The target is a bacterial DUF1801 domain-containing protein.

Target sequence: MTDNQKTDVDAFLRDTQLVSPENHALIIAIRDMFRKADASFGETIKYGGLVFMSGKDLVGGIFVYRKHLSIEFSVGAGFADPDGFLEGKGKHRRHLKIRTMADLEAKKVATYIAQTVPETGAP

Starting nanobody, numbered sequentially along its chain: QVQLQESGGGLVQPGGSLRLSCSASGSIFKIVLAGWYRQALGKQRELVANIKDDGSTKYIDSVKGRFTISRDNAKNMVYLQMNSLKPEDTAVYFCNALILLPSNPDRLFSYWGQGTQVTVSS

Folding the sequences together gives this model.
């Protein structure tokens, strides 16, 4: 099961590189930010996208749309969002739309990804 | 939910021609991008040609002037006309399509066919 998940992620990344090198570069950069935030995040393919797991909990994912990538945060409604970059109307879920590599810095993506990691010393 | 199926492969002599077809079945709003890829034995899969929904095309240098990609949106078909075939064109050919579904017409999904063998041998 775990080996099949790693194989699925590797195949997804290889296929993305073949079909859309631009999306592949964005996905790799975002994946690296999740790994830097928490090296213990599990990775798997769900809903046609690359998702990140904290234990059994899906904490975020990367999904491809016609005009952008979407970085989704399962509990993004609770994130600090002083610049208002998060989008979404749901009870818990929020997302960032990414079109270019420059968007990763401009929308402060790493700071939102850091908020997927539980606070140290919380109750 | 969507399936891609290739056909038209086979054995052909150098200089010959084949026409590959890719049929997309299922509930489809739009095929945004479709392409032909090939994988020779022991090699990595590579792009051959692709075609966007606006009709624009791209080819790798080794097939320019010999291969023509086309599509029929009404039938959800994608074609690869392969002329002046060479032994180095021998490979399994795969169709890929980036598709919008009616239920979520902004979300792109990628589908692959199972592949069709093309063998160019004297």

Every statement about binding here rests on predicted structures, with nothing measured.

The first candidate changes the binder's CDR3 with Leu100 to Tyr and Arg107 to Lys. It underperforms the starting design badly in silico, yielding no reliable pose. Leu100 originally rests against target Arg66, while Arg107 lies on target Phe63 and Tyr65 and hydrogen-bonds to the backbone of Tyr47, Gly48 and Val64. Lysine keeps the charge but lacks arginine's flat, branched donor group, which may matter here.

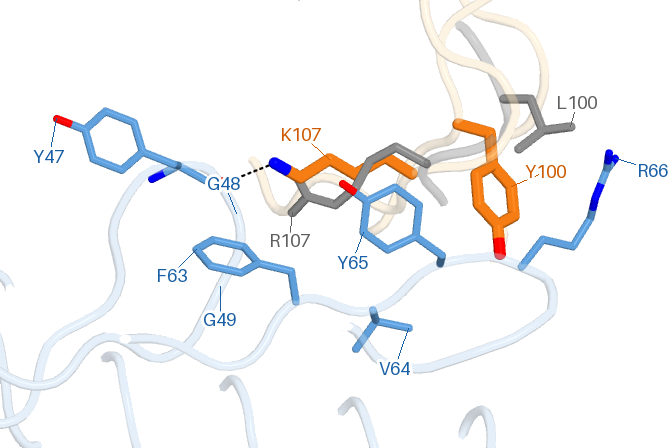
Arg107 to Lys and Leu100 to Tyr near target Tyr47, Gly48 and Phe63 to Arg66, with old side chains gray, new ones orange and target residues blue. In every panel, a dashed line is a polar contact in that particular model; the description keeps to bonds found in a majority of the models.

Next come Asp53 to Ala in CDR2 and Leu98 to Met in CDR3. Predicted binding is essentially unchanged, so the starting design remains the incumbent. Methionine takes over leucine's hydrophobic contact with target Val19. Alanine gives up a salt bridge to target Arg66, suggesting that this bridge is dispensable.

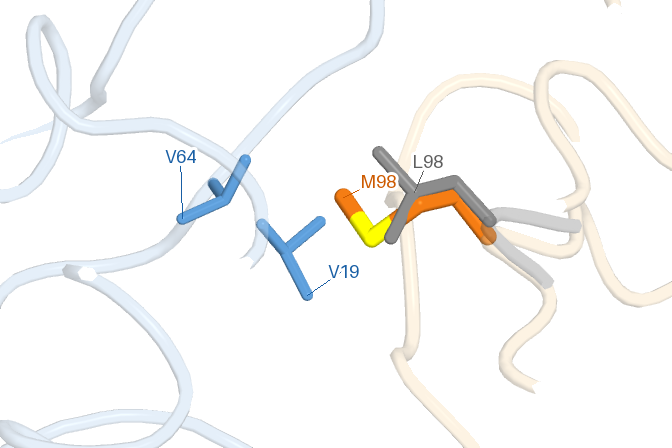
Leu98 to Met beside target Val19 and Val64.

With Lys30 to Ser in CDR1 and Leu100 to Glu, the candidate is predicted to bind far more weakly. The local chemistry looks sensible: serine removes a positive charge near target Arg66, and glutamate forms a salt bridge to it. However, the binder shifts. Its Val32 and Leu33 move onto a target helix, framework Tyr37 and Arg45 leave target Leu18, and Asp53 loses its bridge. These losses may outweigh the gains.

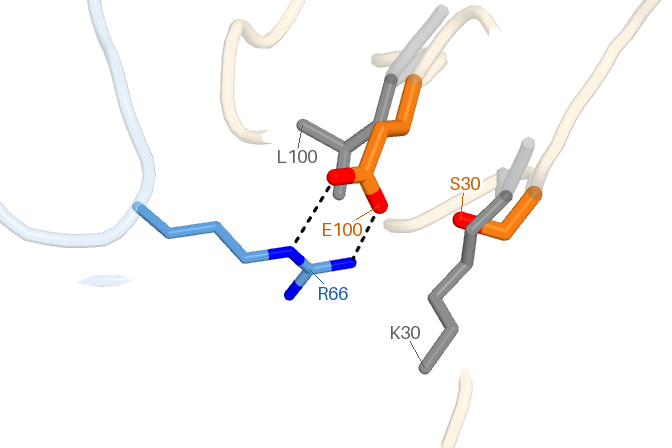
Leu100 to Glu and Lys30 to Ser at target Arg66, with the old binder superimposed on the new pose.

Combining Asp53 to Leu with the CDR3 replacements Asn96 to Ile and Leu98 to Phe underperforms heavily in silico. No dependable pose emerges. In the incumbent, Asp53 pairs with target Arg66, while Asn96 grazes target Val19 and Leu98 presses against it. Bulkier side chains might crowd that helix, but the cause is unresolved.

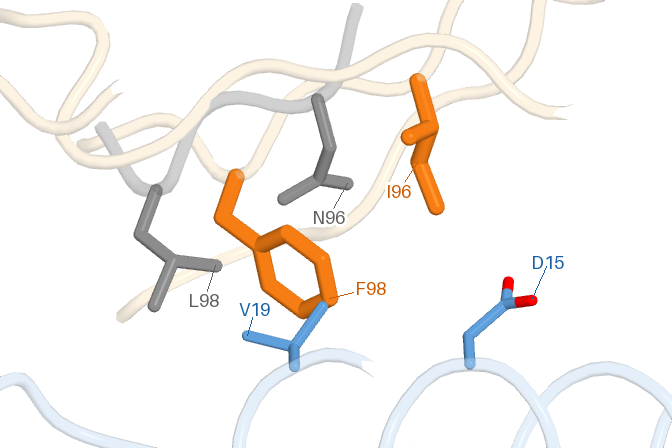
Leu98 to Phe and Asn96 to Ile near target Asp15 and Val19.

Val32 to Glu and Leu33 to Ile, both in CDR1, give a candidate predicted to bind more tightly, and it becomes the incumbent. Glu32 keeps valine's contact with target Arg66 and adds a salt bridge, while Asp53 loses its own. Position 33 makes no lasting contact before or after, but binder Ser110 gains a hydrogen bond to target Asp15. Charge pairing is a plausible contributor, although neither replacement is tested alone.

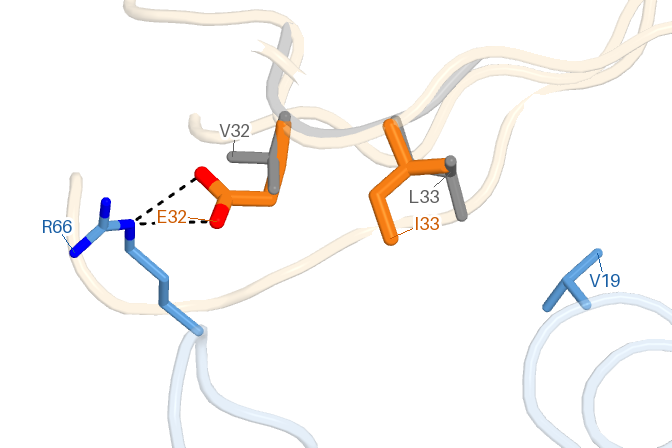
Val32 to Glu and Leu33 to Ile with target Val19 and Arg66.

The next candidate carries Arg107 to Met, Leu108 to Met and Phe109 to Trp in CDR3. It underperforms the incumbent in silico. Met108 preserves the main-chain hydrogen bond to target Val64, and Trp109 extends its contact from target Gly48 to Tyr47. Met107 still lies on target Phe63 and Tyr65 but cannot supply arginine's hydrogen bonds, a loss that extra packing apparently does not repay.

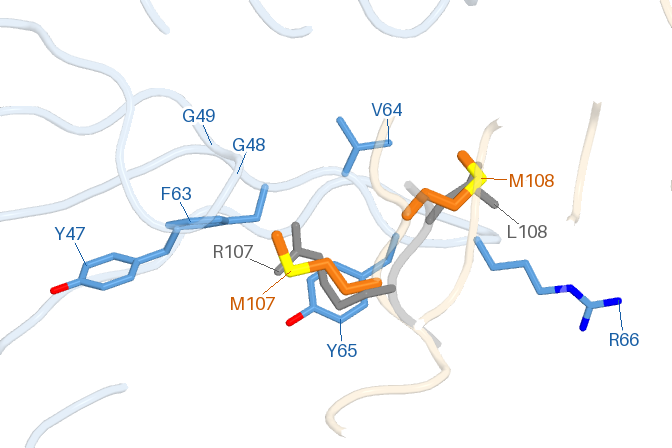
Arg107 to Met and Leu108 to Met against target Tyr47 to Gly49 and Phe63 to Arg66.

Arg107 to Val with Ser110 to Asp is predicted to weaken binding greatly, and the binder cannot be placed with confidence. Valine has neither arginine's reach nor its donors for the target backbone. Aspartate puts a negative charge where serine bonded to target Asp15, so either replacement could be responsible.

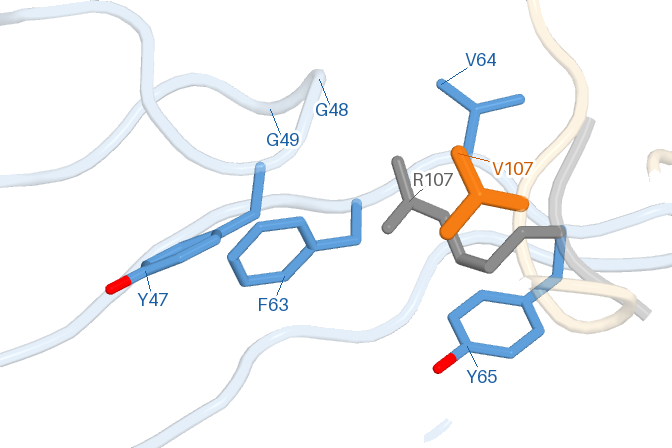
Arg107 to Val, overlaid on the earlier pose, near target Tyr47 to Gly49 and Phe63 to Tyr65.

Leu108 to Tyr and Ser110 to Tyr together underperform by a wide margin in silico. Tyr108 keeps its main-chain bond to target Val64 and reaches Val19, while Tyr110 retains a bond to target Asp15 and spreads onto Ala11, Phe12 and Ile45. But the binder moves, pulling its Tyr37 and Arg45 off target Leu18. The rings seem to win contacts at the expense of the original fit.

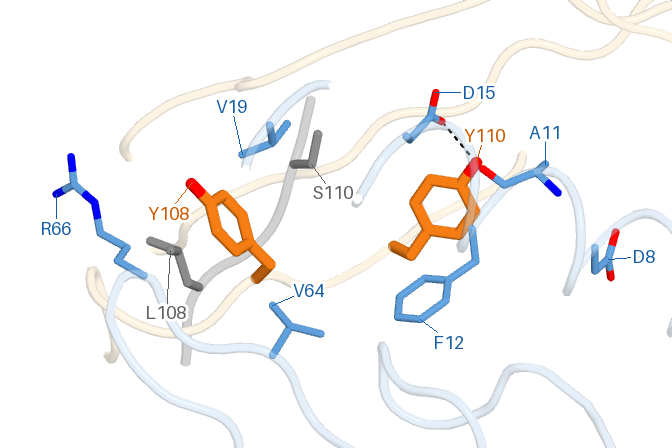
Leu108 to Tyr and Ser110 to Tyr among target Ala11, Phe12, Asp15, Val19, Val64 and Arg66.

For Lys30 to Arg with Asn96 to Glu, much weaker binding is predicted. Arg30 leaves a positive charge beside target Arg66. Glu96 settles against target Val19, bringing an acid to a nonpolar patch near target Asp15. That mismatch may explain why binder Arg107 and Ser110 lose their hydrogen bonds to target Val64 and Asp15, respectively.

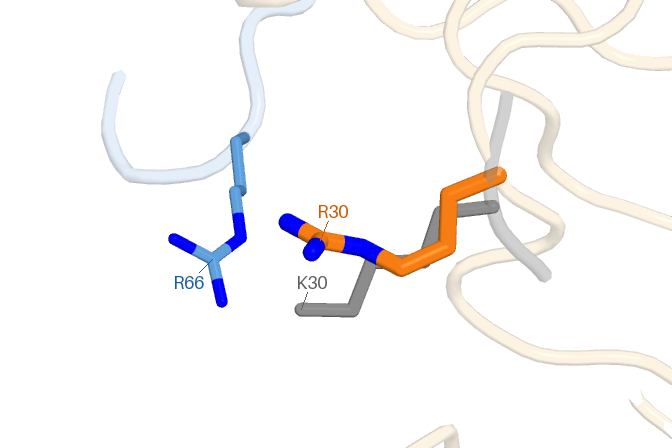
Lys30 to Arg next to target Arg66.

Another candidate pairs Leu98 to Ile with Ser110 to His, and it strongly underperforms in silico. The original residues meet target Val19 and Asp15, respectively. An earlier branch point or a rigid ring may fit poorly against this helix, but without a trustworthy pose that is conjecture.

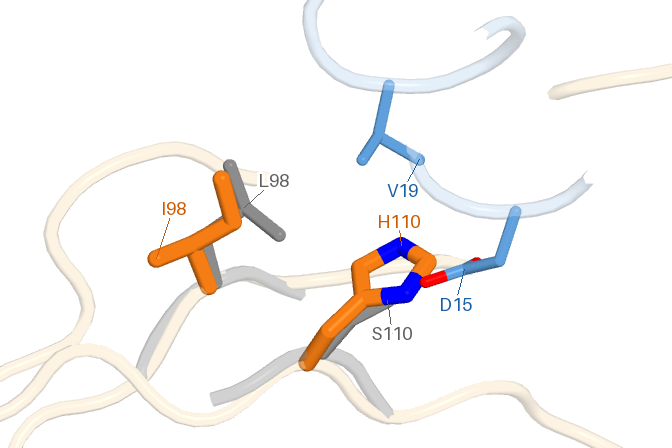
Ser110 to His and Leu98 to Ile, superimposed on the earlier pose, beside target Asp15 and Val19.

Phe109 to His and Ser110 to Thr also give far weaker predicted binding. Histidine only brushes target Gly48, where phenylalanine sat firmly, and threonine fails to keep serine's bond to target Asp15. Binder Arg107 gains interactions with target Tyr65 and Glu72 but releases the Val64 backbone, apparently a poor exchange.

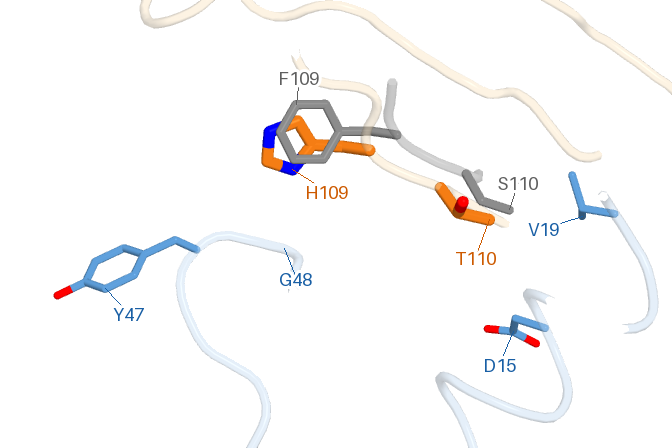
Phe109 to His and Ser110 to Thr near target Asp15, Val19, Tyr47 and Gly48.

With Leu108 to Phe and Ser110 to Ile, the candidate underperforms sharply in silico. Ile110 trades a hydrogen bond for packing on target Asp15 and Val19, and Phe108 touches target Arg66 instead of Tyr65. Binder Arg107 again loses its bond to target Val64, and framework Trp112 leaves target Val19, suggesting that the loop sits less well.

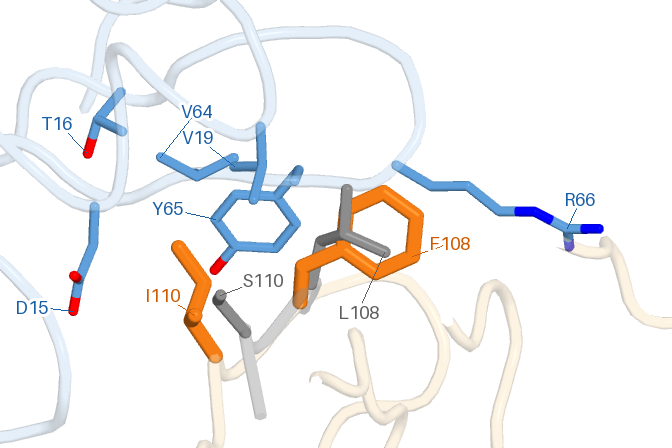
Leu108 to Phe and Ser110 to Ile with target Asp15, Val19 and Val64 to Arg66.

Lys30 to Ser and Leu100 to Glu return, now with Ser110 to Met. This candidate outperforms the incumbent in silico and succeeds it. Target Arg66 loses its like-charged neighbor, gaining a hydrogen bond from Ser30 and salt bridges with Glu100 and Asp53. Met110 lies on target Asp15 and Val19, perhaps fitting better than isoleucine because it is unbranched and flexible. The earlier attempt lacked Glu32 and Ile33 as well as Met110, so the reversal cannot be credited to methionine alone.

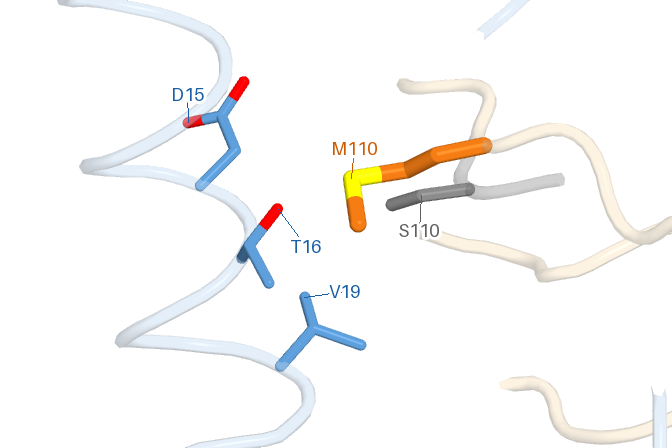
Ser110 to Met against target Asp15, Thr16 and Val19.

In CDR1, Phe29 to Ala and Ile33 to Lys yield tighter predicted binding, and both are carried forward. Position 29 has no persistent target contact either way. Lys33 reaches the backbone of target Val19 with a hydrogen bond that isoleucine's side chain cannot make, a likely contributor. Binder Asn96 also closes onto target Val19, while Glu32 loses its salt bridge.

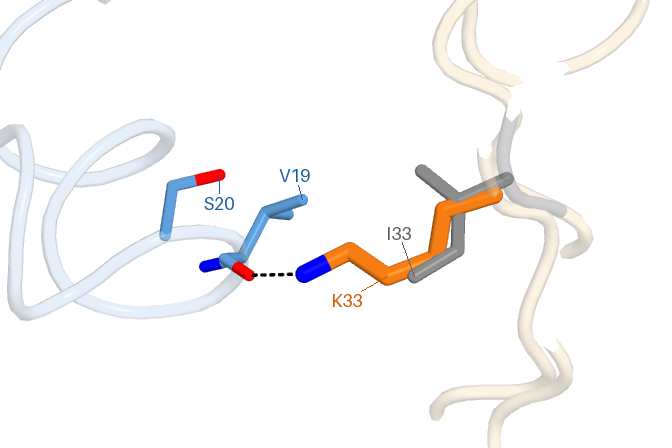
Ile33 to Lys beside target Val19 and Ser20.

Glu32 to Asp, with Asn104 to Ala in CDR3, performs about the same in silico, and the incumbent stays. Asp32 restores a salt bridge to target Arg66, while position 104 remains without a stable contact. With binder Asp53 and Glu100 already paired to that arginine, another partner may add little.

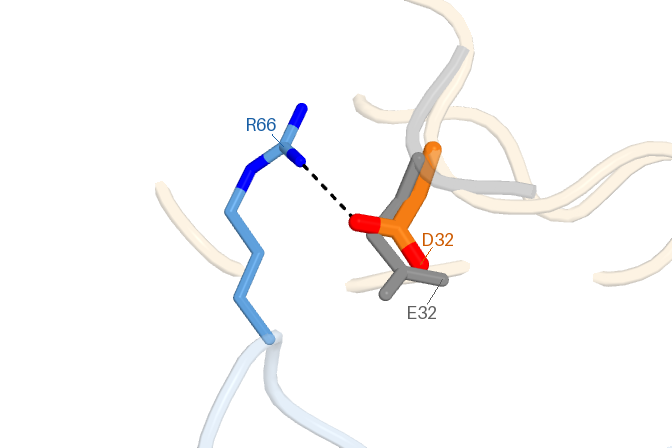
Glu32 to Asp at target Arg66.

The CDR3 replacements Asn96 to Val, Asp106 to Val and Met110 to Ser are predicted to bind much more weakly, with no credible pose. Asn96 and Met110 both cover target Val19 in the incumbent. Asp106 rests on target Tyr65 and bonds to Arg66 through the main chain, which valine could do in principle. The failure cannot be assigned to any one position.

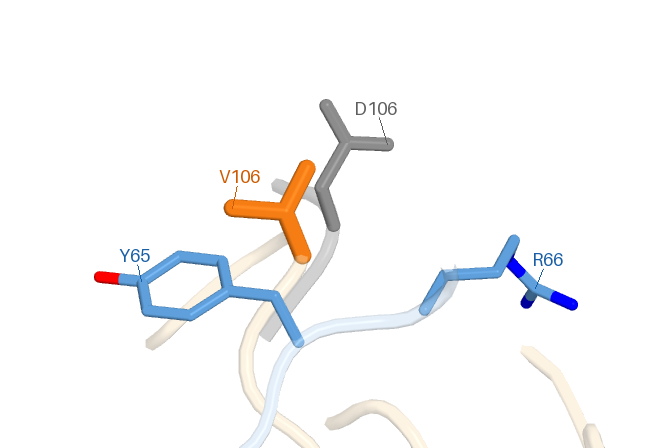
Asp106 to Val near target Tyr65 and Arg66.

The best design therefore carries Phe29 to Ala, Lys30 to Ser, Val32 to Glu, Leu33 to Lys, Leu100 to Glu and Ser110 to Met. It has a confidently modelled interface and is predicted to bind far more tightly than the starting nanobody.

Final sequence: QVQLQESGGGLVQPGGSLRLSCSASGSIASIEKAGWYRQALGKQRELVANIKDDGSTKYIDSVKGRFTISRDNAKNMVYLQMNSLKPEDTAVYFCNALIELPSNPDRLFMYWGQGTQVTVSS

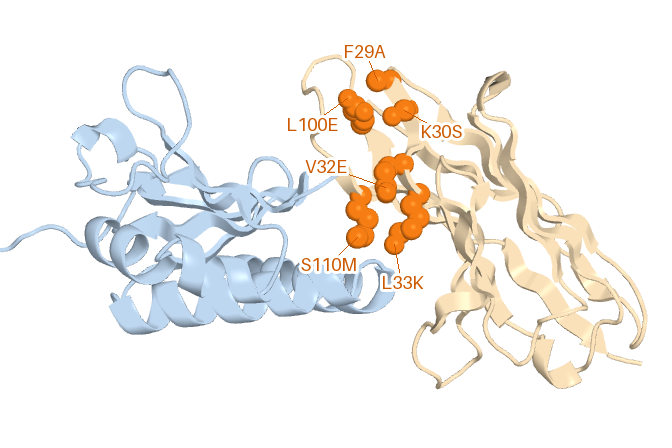
The final complex, with the target pale blue, the binder pale orange and side chains that differ from the start as orange spheres.

The predictions favor a binder whose Asp106 and Leu108 pair through their main chain with target Arg66 and Val64, with Phe109 resting on target Gly48. Keep Arg107, which combines aromatic packing with hydrogen bonds to the target backbone; every candidate replacing it underperforms in silico.

Around target Arg66, they favor small polar or acidic partners such as Ser30, Glu32, Asp53 and Glu100, though extra salt bridges need not help. At the target helix bearing Asp15, Leu18 and Val19, they favor leucine or methionine at binder position 98, Met110, the long donor Lys33, and preserved contacts from Asn96 and framework Tyr37, Arg45 and Trp112.

Candidates with aromatics at binder positions 108 or 110, acids at 96 or 110, or beta-branched residues at 96, 98 or 110 all fare poorly in the predictions, though always alongside other replacements. Above all, avoid new contacts that come at the cost of shifting the binder or loosening its hold on target Val64.